# Reading a Nanobody Against an SLBB Domain, Edit by Edit

The target is an SLBB domain-containing protein from Pseudomonadota.

Target sequence, numbered from its first residue: LGELRTMQVFVMGDAYKPGAYTVSALTTISQAIYYSGGFSESGALRDIQLKRGGQVIRKLDMYDLLLKGDASTDARLLPDDVVLIGSVRDTVSLDGEINRPAIYEVKPGETYKQVVQMAGG

Starting nanobody, numbered sequentially in the same way: EVQLVESGGGLVQPGGSLRLSCAASDYALPRMLVGWYRQAPGKGREFVAAISSSGDEEYADSVKGRFTISRDNSKNTVYLQMNSLRAEDTAVYYCAAYDLRFSIKRYWGQGTQVTVSS

This is the structural model for those sequences.
């Protein structure tokens, strides 16, 4: 039985399920987005960054891949890479509920800082 | 399975207009990236126009200024308004929809014929 080579990568930002993923060593940016369940409602299809060692090394526009069949900006991932999906709505203030219909309730004793972090701000 | 139904094709003179519609029966089209493609006889299928769930539009260079994509979310329908039609626009036009919230999956309609001739 051959050994399956895997690695950990991160899909962050406005993905459907942001988090860490154990994927095959052959996994590409677009495949990692697929494994995360795709884009959240606010996910920017044209603002996807591949970060490696804290630096943006590539930007992916899913319009090129999905609409035009152009995979030239897709790439294989390396261990600990971060796929960061931007938001089409990240200019909406916390007062107006940024990207979600959910209501965030401030409980007695909850700090302002915790509420801001919960709203993604 | 999502079913997409195109309509509005037909025969039209050069310089004329048509409006194509793409409707979905079973899916919330407003949350999808929707595109129009066309395929002329003997040629490959080519991109025409697309509109995202946020309203971000994209057009092929060959149709910019003549075609307008729009969506009516209350009718679960996307439209392609085609003005100033030319013989080179003759093709079968296909609607495609991309469900990006749970998986990246593309659905195609059956196509509608547009014929531009004098």
């Amino acid at each position: 039985l051959g050994e399956l080579r895997t690695m950990q990568v991160f899909v962050m930002g406005d993905a459907y399920k942001p988090g860490a993923y154990t994927v095959s060593a052959l996994t590409t940016i677009s495949q990692a987005i697929y494994y995360s369940g795709g884009f959240s409602e606010s996910g920017a299809l044209r603002d996807i960054q591949l970060k490696r060692g804290g630096q943006v090394i590539r930007k992916l526009d899913m319009y090129d891949l999905l609409l035009k069949g152009d995979a030239s900006t897709d790439a294989r991932l390396l261990p600990d890479d971060v796929v960061l999906i931007g938001s089409v709505r990240d200019t909406v203030s916390l007062d107006g509920e940024i990207n979600r219909p959910a209501i965030y309730e401030v409980k007695p004793g909850e700090t302002y800082k915790q509420v801001v972090q919960m709203a993604g701000g | 399975e999502v079913q997409l139904v195109e309509s509005g094709g037909g025969l039209v003179q050069p310089g004329g207009s048509l409006r194509l519609s793409c409707a979905a029966s079973d899916y919330a089209l407003p949350r999808m990236l929707v595109g129009w493609y066309r395929q002329a006889p003997g040629k490959g299928r080519e991109f025409v126009a697309a509109i995202s769930s946020s309203g971000d539009e994209e057009y092929a260079d060959s149709v910019k200024g003549r075609f307008t994509i729009s969506r009516d979310n209350s009718k679960n329908t996307v439209y392609l308004q085609m003005n100033s039609l030319r013989a080179e626009d003759t093709a079968v036009y296909y609607c495609a929809a991309y469900d990006l919230r749970f998986s990246i999956k593309r659905y195609w309609g059956q196509g509608t014929q547009v014929t531009v001739s004098s």

Every structure and every binding outcome below is computed; no laboratory affinity measurement stands behind any of them.

## Ser52Asp + Ser54His + Leu100Val

The starting nanobody is our first template. Positions 52 and 54 sit in its second binding loop (CDR2) and position 100 in its third (CDR3). What do the old residues touch? We cannot say, because the template has no dependable modelled placement on the target. How would you characterise the binding outcome of Ser52Asp + Ser54His + Leu100Val?

Improved binding, by prediction, and the three edits carry forward together. Asp52 now hydrogen-bonds to the target's Tyr63 and rests against it, His54 leans on Val88, and Val100 sits against Leu45. A plausible reading is that polar and greasy side chains each find a matching partner, though nothing here separates their shares.

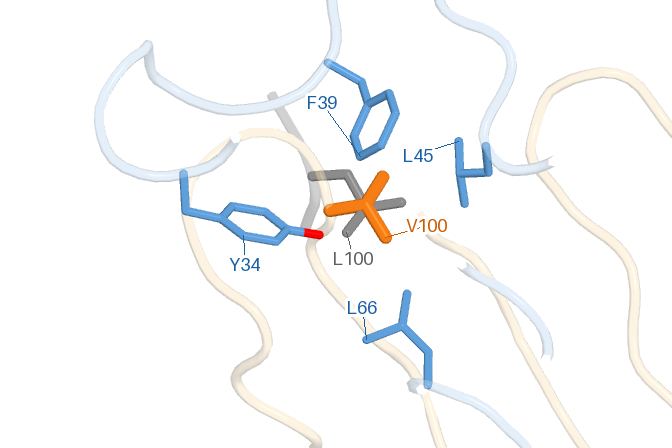
With old side chains in gray, new ones in orange and target residues in blue, this close-up shows Leu100Val near target Tyr34, Phe39, Leu45 and Leu66. Only one of the repeated predictions is pictured each time, with dashes for its possible hydrogen bonds; the text counts only contacts that most of the models share.

## Phe102Tyr + Arg106Lys

Both positions lie in CDR3. In the template, Phe102 only grazes the target's Tyr34 and Gly37, and Arg106 only grazes Leu66. Is Phe102Tyr + Arg106Lys affinity-enhancing, affinity-reducing or affinity-neutral?

Affinity-neutral, the model predicts, so the template stays as it was. Tyr102 does pack against Tyr16, and its backbone bonds with that of Gly37. Lys106 finds no lasting contact. Elsewhere, binder Leu33 gains Leu45 and Val100 gains Phe39, while Ile104 loses Tyr34. Perhaps these gains and losses roughly cancel.

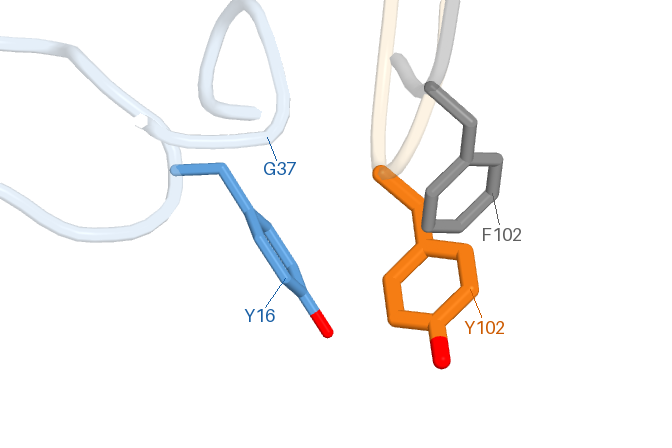
Phe102Tyr is shown in close-up with target Tyr16 and Gly37.

## Arg101Phe + Ser103Arg

We stay in CDR3. Arg101 forms a salt bridge with the target's Glu41, and Ser103 makes only slight contact with Tyr34. Imagine a version of the template that differs only by Arg101Phe + Ser103Arg. How would its affinity compare?

Far lower, according to the prediction, and the template is kept. The new side chains have no contacts we can trust, since the modelled complex loses its reliable placement. The salt bridge goes and a positive charge arrives next door, but the contacts do not tell us which edit does the harm, or how.

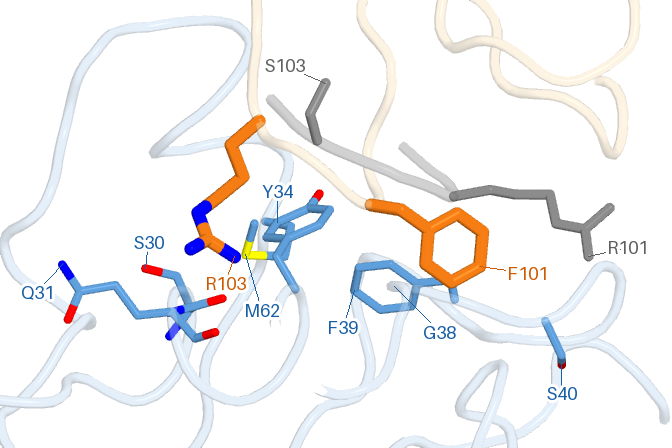
Arg101Phe and Ser103Arg are laid onto the earlier design's pose, with target Ser30, Gln31, Tyr34, Gly38, Phe39, Ser40 and Met62 drawn.

## Leu33Trp + His54Lys + Asp56Gln + Val100Ile

Now three loops change at once. Leu33, in CDR1, packs among the target's Tyr63, Leu66 and Leu67. In CDR2, His54 rests on Val88 and Asp56 lightly meets Arg46 and Tyr63. Val100, in CDR3, sits against Leu45. True or false: Leu33Trp + His54Lys + Asp56Gln + Val100Ile strengthens binding to the target?

False; predicted binding gets much weaker, and the template does not change. No trustworthy pose remains from which to read new contacts. Tryptophan is far larger than leucine and may not fit where Leu33 sat, but with four edits made together that is only a suspicion.

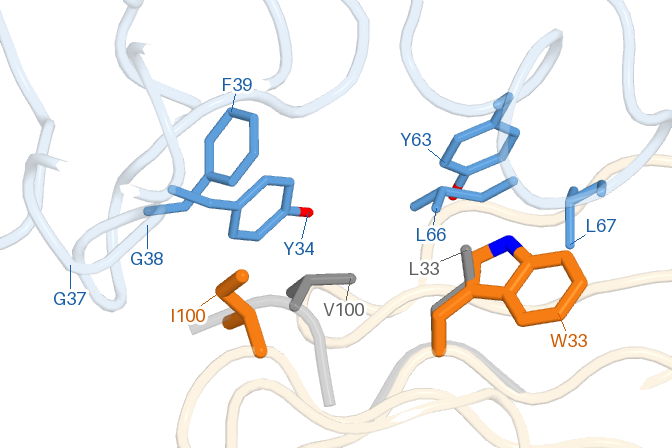
Val100Ile and Leu33Trp are laid onto the earlier design's pose, near target Tyr34, Gly37, Gly38, Phe39, Tyr63, Leu66 and Leu67.

## Gly55Leu + Phe102Gly

Gly55, in CDR2, has no lasting contact with the target. Phe102, in CDR3, still only grazes Tyr34 and Gly37. Hypothetically, would Gly55Leu + Phe102Gly make this binder worse at binding the target, or better?

Better, in the model's estimate, and both edits join the template. Leu55 gains no steady contact of its own. Gly102 forms a backbone-to-backbone hydrogen bond with Gly37. The pose shifts: Val100 makes the same kind of bond with Phe39 and packs against it, Arg101 reaches Ser40, and Ile104 gives up Leu66. One inference is that Phe102 was a bulky side chain earning little, so removing it costs little; the part played by Leu55 stays unexplained.

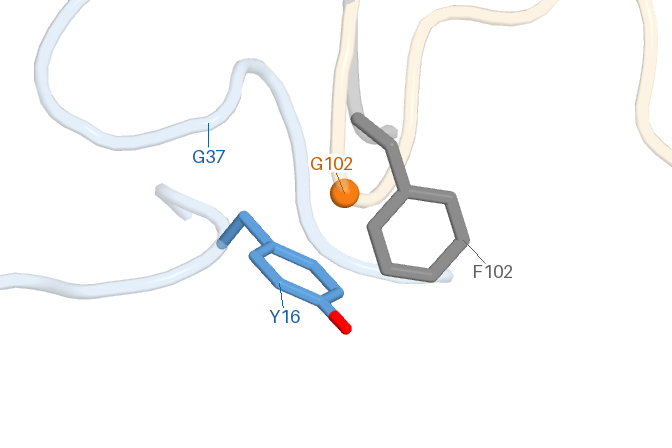
Phe102Gly is shown near target Tyr16 and Gly37, with the old binder laid onto the new pose.

## Asp52Thr + Val100Leu + Gly102Phe + Ile104Phe

Asp52 hydrogen-bonds to Tyr63 and packs against it. Val100 lies on Phe39 and Leu45 and shares a backbone bond with Phe39, Gly102 shares one with Gly37, and Ile104 packs on Tyr34 and Gly38. Does Asp52Thr + Val100Leu + Gly102Phe + Ile104Phe cost us anything in binding to the target?

Yes, binding is predicted to be lost, and the template stands. Yet look at Phe104, which spreads over Tyr34, Gly38, Phe39, Met62 and Leu66. Leu100 repeats valine's contacts, Thr52 keeps Tyr63 but not the hydrogen bond, and Phe102 merely brushes Tyr16 and Gly37. As the pose shifts, Arg31 reaches Glu41 and Glu58 packs on Lys68, but Glu58 also nears the like-charged Asp64. Asp56 loses its salt bridge with Arg46, and Arg101 leaves Ser40 and Glu41. Added greasy contact probably fails to repay the polar and charged contacts given up.

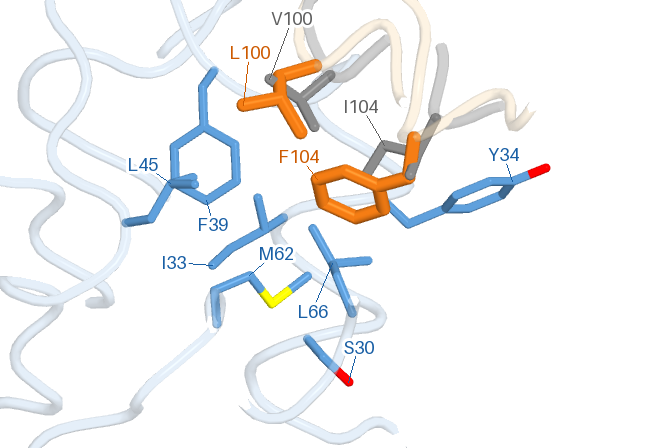
Ile104Phe and Val100Leu are shown with target Ser30, Ile33, Tyr34, Phe39, Leu45, Met62 and Leu66.

## Glu57Phe

Here is a single edit in CDR2. Glu57 makes only slight contact with the target's Arg46. How would you characterise the binding outcome of Glu57Phe?

Improved binding, the computation suggests, and Phe57 enters the template. Its contacts remain slight: it touches Arg46 and now Tyr63 as well. An aromatic ring may suit the neighbourhood of Tyr63, though such light contact hardly accounts for the gain.

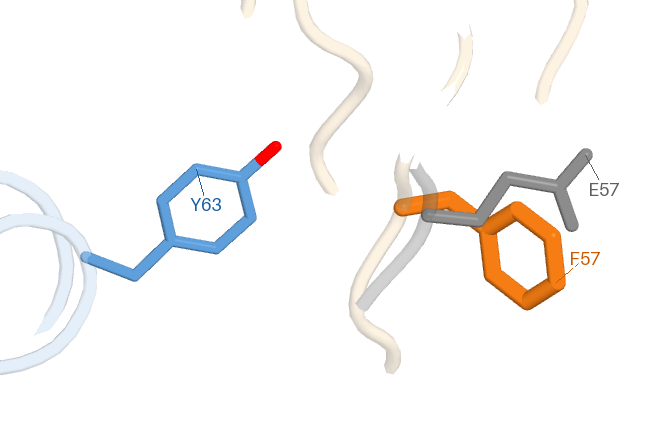
Glu57Phe is shown close to target Tyr63.

## Ala28Ser + Tyr98Ile

Ala28, in CDR1, has no steady target contact. Tyr98, in CDR3, uses its side chain to hydrogen-bond to the backbone of Leu66, and it packs on Leu66 and Leu67. Would you call Ala28Ser + Tyr98Ile affinity-enhancing, affinity-reducing or affinity-neutral?

Affinity-enhancing, by prediction, so both edits are carried forward. Ser28 still touches nothing lastingly. Ile98 keeps Leu66 but drops both Leu67 and the hydrogen bond, while the side chain of Arg106 now bonds to the Leu66 backbone. Arg31 loses a salt bridge with Glu41. Perhaps a purely greasy side chain suits Leu66 better, but the contact changes alone do not make the case.

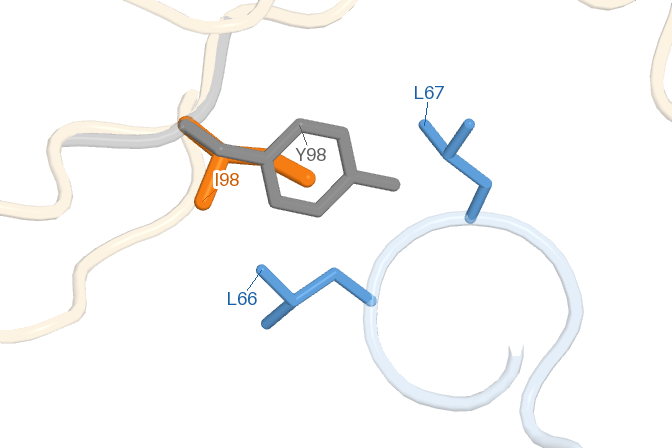
Tyr98Ile is shown near target Leu66 and Leu67, with the old binder laid onto the new pose.

## Leu29Phe + Asp99Arg + Arg101Trp + Arg106Thr

Leu29, in CDR1, and Asp99, in CDR3, have no steady contacts. Arg101 packs on Tyr16, Ser40 and Glu41, and the side chain of Arg106 bonds to the Leu66 backbone. Imagine a binder that differs from the template only by Leu29Phe + Asp99Arg + Arg101Trp + Arg106Thr. How would its affinity compare?

Higher than the template's, the model expects, and all four edits are adopted. Phe29, Arg99 and Thr106 make no lasting contact. Trp101 concentrates on Tyr16, Arg31 now packs on Glu41, and the backbone of Phe57 bonds to Arg46. Pairing two aromatic side chains, Trp101 and Tyr16, may help, but the credit cannot be divided.

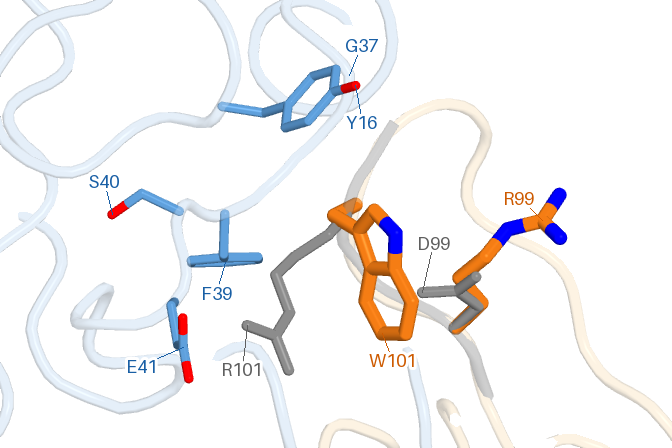
Arg101Trp and Asp99Arg are shown with target Tyr16, Gly37, Phe39, Ser40 and Glu41.

## Arg31Phe + Leu33Tyr + Phe57Leu + Val100Asn

Arg31's side chain bonds to the Phe39 backbone and packs on Glu41. Leu33 nestles among Leu45, Tyr63, Leu66 and Leu67. Phe57's backbone bonds to Arg46, and Val100 packs on Phe39 and Leu45 while sharing a backbone bond with Phe39. True or false: Arg31Phe + Leu33Tyr + Phe57Leu + Val100Asn strengthens binding to the target?

False; binding is predicted to become far weaker, and the template holds its place. The model cannot place this variant dependably. Polar asparagine is a poor match for greasy Phe39 and Leu45, which may contribute, but three other edits are entangled with it.

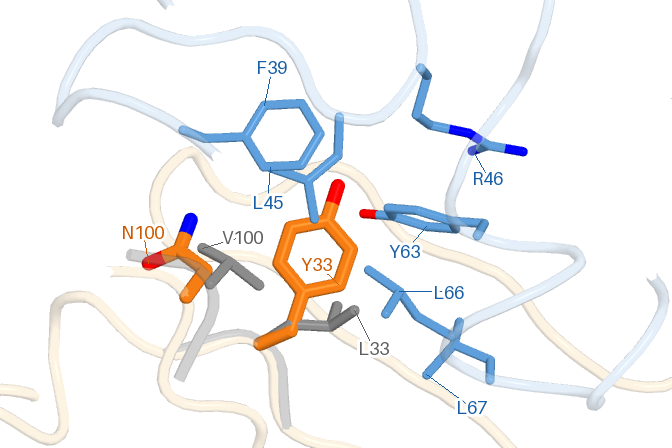
Val100Asn and Leu33Tyr are laid onto the earlier design's pose, near target Phe39, Leu45, Arg46, Tyr63, Leu66 and Leu67.

## Asp56Gly + Glu58Val + Gly102Asp

In CDR2, Asp56 makes a salt bridge with Arg46 and a backbone bond to Tyr63. Glu58 makes salt bridges with Arg46 and Lys68 and packs on Tyr63. In CDR3, Gly102 keeps its backbone bond with Gly37. Hypothetically, would Asp56Gly + Glu58Val + Gly102Asp make this binder worse at binding the target, or better?

Much worse, in the computed ranking, so the template is retained. Once again no reliable pose survives. Two negative charges facing positive Arg46 and Lys68 have gone, which is a likely part of the loss, though the third edit clouds the test.

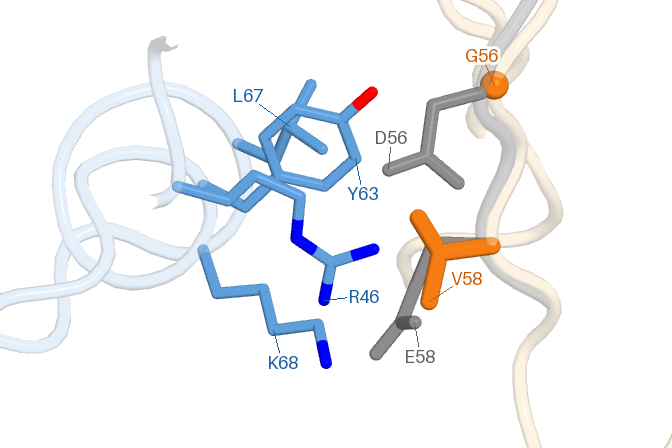
Glu58Val and Asp56Gly are laid onto the earlier design's pose, with target Arg46, Tyr63, Leu67 and Lys68.

## Arg31Leu + Ala50Thr

Arg31 holds the Phe39 backbone and Glu41, as before. Ala50, at the start of CDR2, packs on Leu67. Does Arg31Leu + Ala50Thr cost us anything in binding to the target?

Yes, a great deal of binding is predicted to be lost, and neither edit is kept. Leu31 barely meets Glu41, whereas Thr50 packs on Tyr63 and Leu67. The pose shifts, Leu33 loses Leu45 and Leu66, and His54 loses its hydrogen bond to the Glu41 backbone. Leucine cannot replace arginine's charge or hydrogen bonding, a probable contributor.

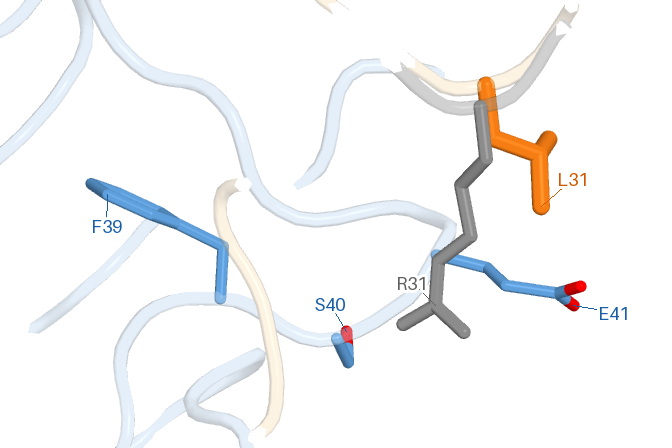
Arg31Leu is shown with target Phe39, Ser40 and Glu41.

## Leu33Ile + Gly102Asp

Leu33 packs on Leu45, Tyr63, Leu66 and Leu67, and Gly102 shares its backbone bond with Gly37. How would you characterise the binding outcome of Leu33Ile + Gly102Asp?

Impaired binding, the model predicts, and the template remains. Ile33 keeps only Leu45. Asp102 packs on Tyr16 and preserves the Gly37 bond, while Phe57 loses its backbone bond to Arg46. Leucine and isoleucine are equally greasy but differently shaped, so shape may matter at 33; the companion edit keeps this uncertain.

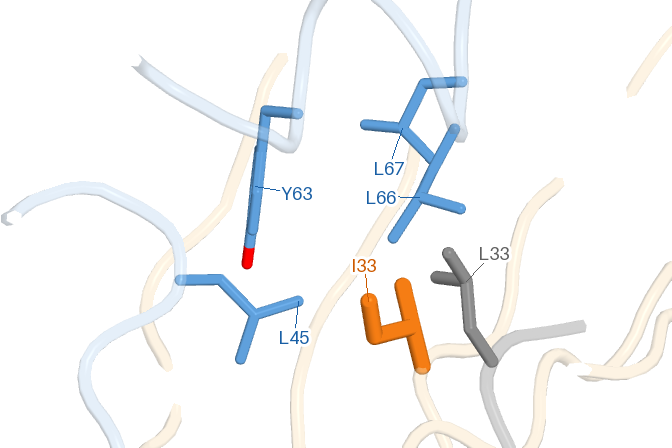
Leu33Ile is shown with target Leu45, Tyr63, Leu66 and Leu67.

## Gly102Asn

Now position 102 changes alone. Gly102's known contact is the backbone bond with Gly37. Is Gly102Asn affinity-enhancing, affinity-reducing or affinity-neutral?

Affinity-neutral, by prediction, and glycine stays in the template. Asn102 keeps the bond and adds packing on Tyr16, and Ser103 gains a backbone bond with Gly37. The extra contacts buy no predicted advantage, and the model does not show why.

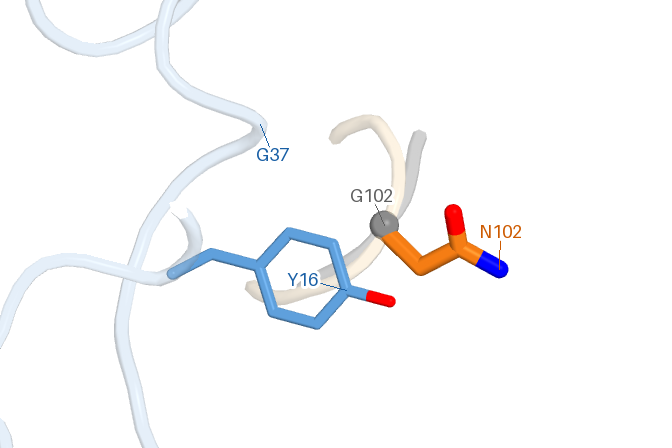
Gly102Asn is shown near target Tyr16 and Gly37, with the old binder laid onto the new pose.

## Ala50Tyr + Phe57Val

Ala50 packs on Leu67, and Phe57's backbone bonds to Arg46. Imagine the template changed only by Ala50Tyr + Phe57Val. How would its affinity compare?

Far lower, the prediction says, and the template is unchanged. Tyr50 hydrogen-bonds to Arg46 and packs on Tyr63 and Leu67, but Val57 has no steady contact. The pose shifts, Leu33 leaves Leu45 and Leu66, and Phe47 leaves Leu67. Tyrosine's size may displace these neighbours, although the loss of Phe57 could also contribute.

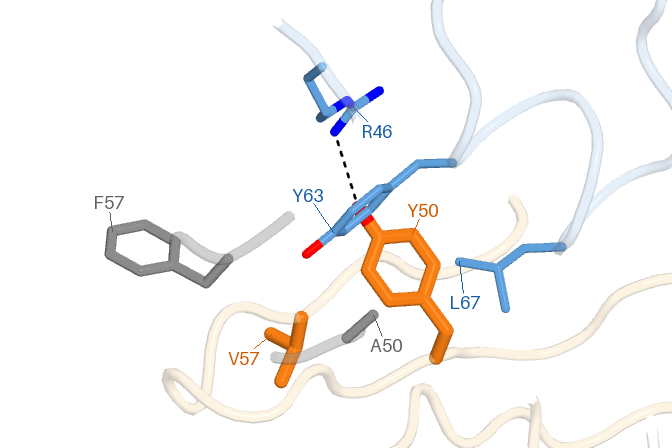
Ala50Tyr and Phe57Val are shown with target Arg46, Tyr63 and Leu67.

## His54Asp

One CDR2 residue changes. His54's side chain bonds to the Glu41 backbone, and it packs on Ser42 and Val88. True or false: His54Asp strengthens binding to the target?

False; binding is predicted to get weaker, and histidine stays. Asp54 keeps only Val88, and the pose shifts. A negative charge near Glu41 is probably unwelcome, and the hydrogen bond is gone too.

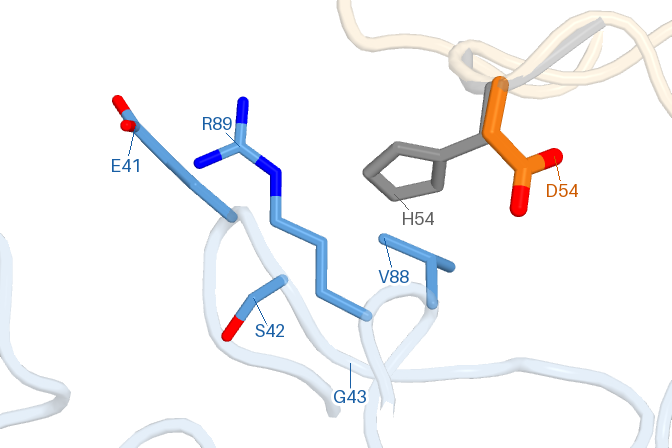
His54Asp is shown with target Glu41, Ser42, Gly43, Val88 and Arg89.

## The Design That Remains

The overall best is the template formed at Leu29Phe + Asp99Arg + Arg101Trp + Arg106Thr, which includes every edit adopted before it. It is predicted to bind far better than the starting nanobody, and its modelled interface is now confident.

Final design: EVQLVESGGGLVQPGGSLRLSCAASDYSFPRMLVGWYRQAPGKGREFVAAIDSHLDFEYADSVKGRFTISRDNSKNTVYLQMNSLRAEDTAVYYCAAIRVWGSIKTYWGQGTQVTVSS

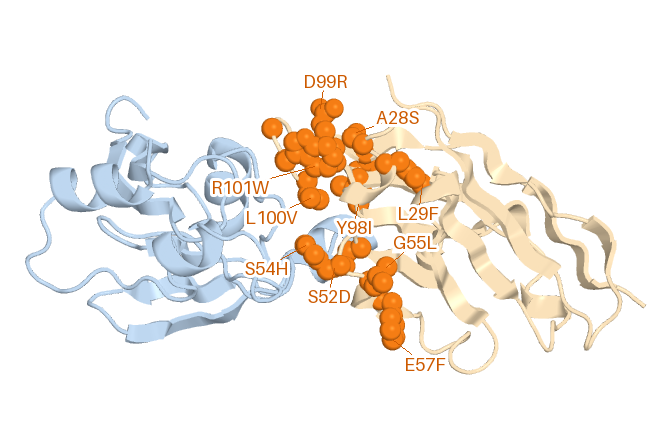
The whole final complex has the target in pale blue, the binder in pale orange, and side chains that differ from the start as orange spheres.

## What This Target Wants From a Binder

What do the predictions favor? At the greasy patch around Leu45, Tyr63, Leu66 and Leu67, they favor leucine at 33, small alanine at 50 and isoleucine at 98. Larger residues at 33 and 50 appear only in losing combinations. Valine at 100 suits Phe39 and Leu45; polar asparagine there is best avoided, though it was never tested alone.

Around Arg46 and Lys68, keep the negative charges of Asp56 and Glu58. Asp52 offers Tyr63 a hydrogen bond, and Arg31 serves Glu41 and the Phe39 backbone. The evidence for all four comes from grouped edits. His54 has a cleaner case: aspartate alone is predicted to weaken binding there.

Phe57 is favored over glutamate by a single edit, even though its contacts are modest. Trp101 goes well with Tyr16, but phenylalanine at 101 failed alongside another edit in an earlier template, so an aromatic ring is no guarantee. At 102, glycine suffices and asparagine does equally well, provided the backbone bond to Gly37 survives. Framework residues Tyr37 and Phe47 also touch Leu67, but they were never varied.

Above all, do not simply add contact. Phe104 touches more of the target than isoleucine does, yet it arrives in a weaker predicted binder. The predictions favor side chains that match their neighbours in charge, polarity and size while leaving the rest of the interface in place.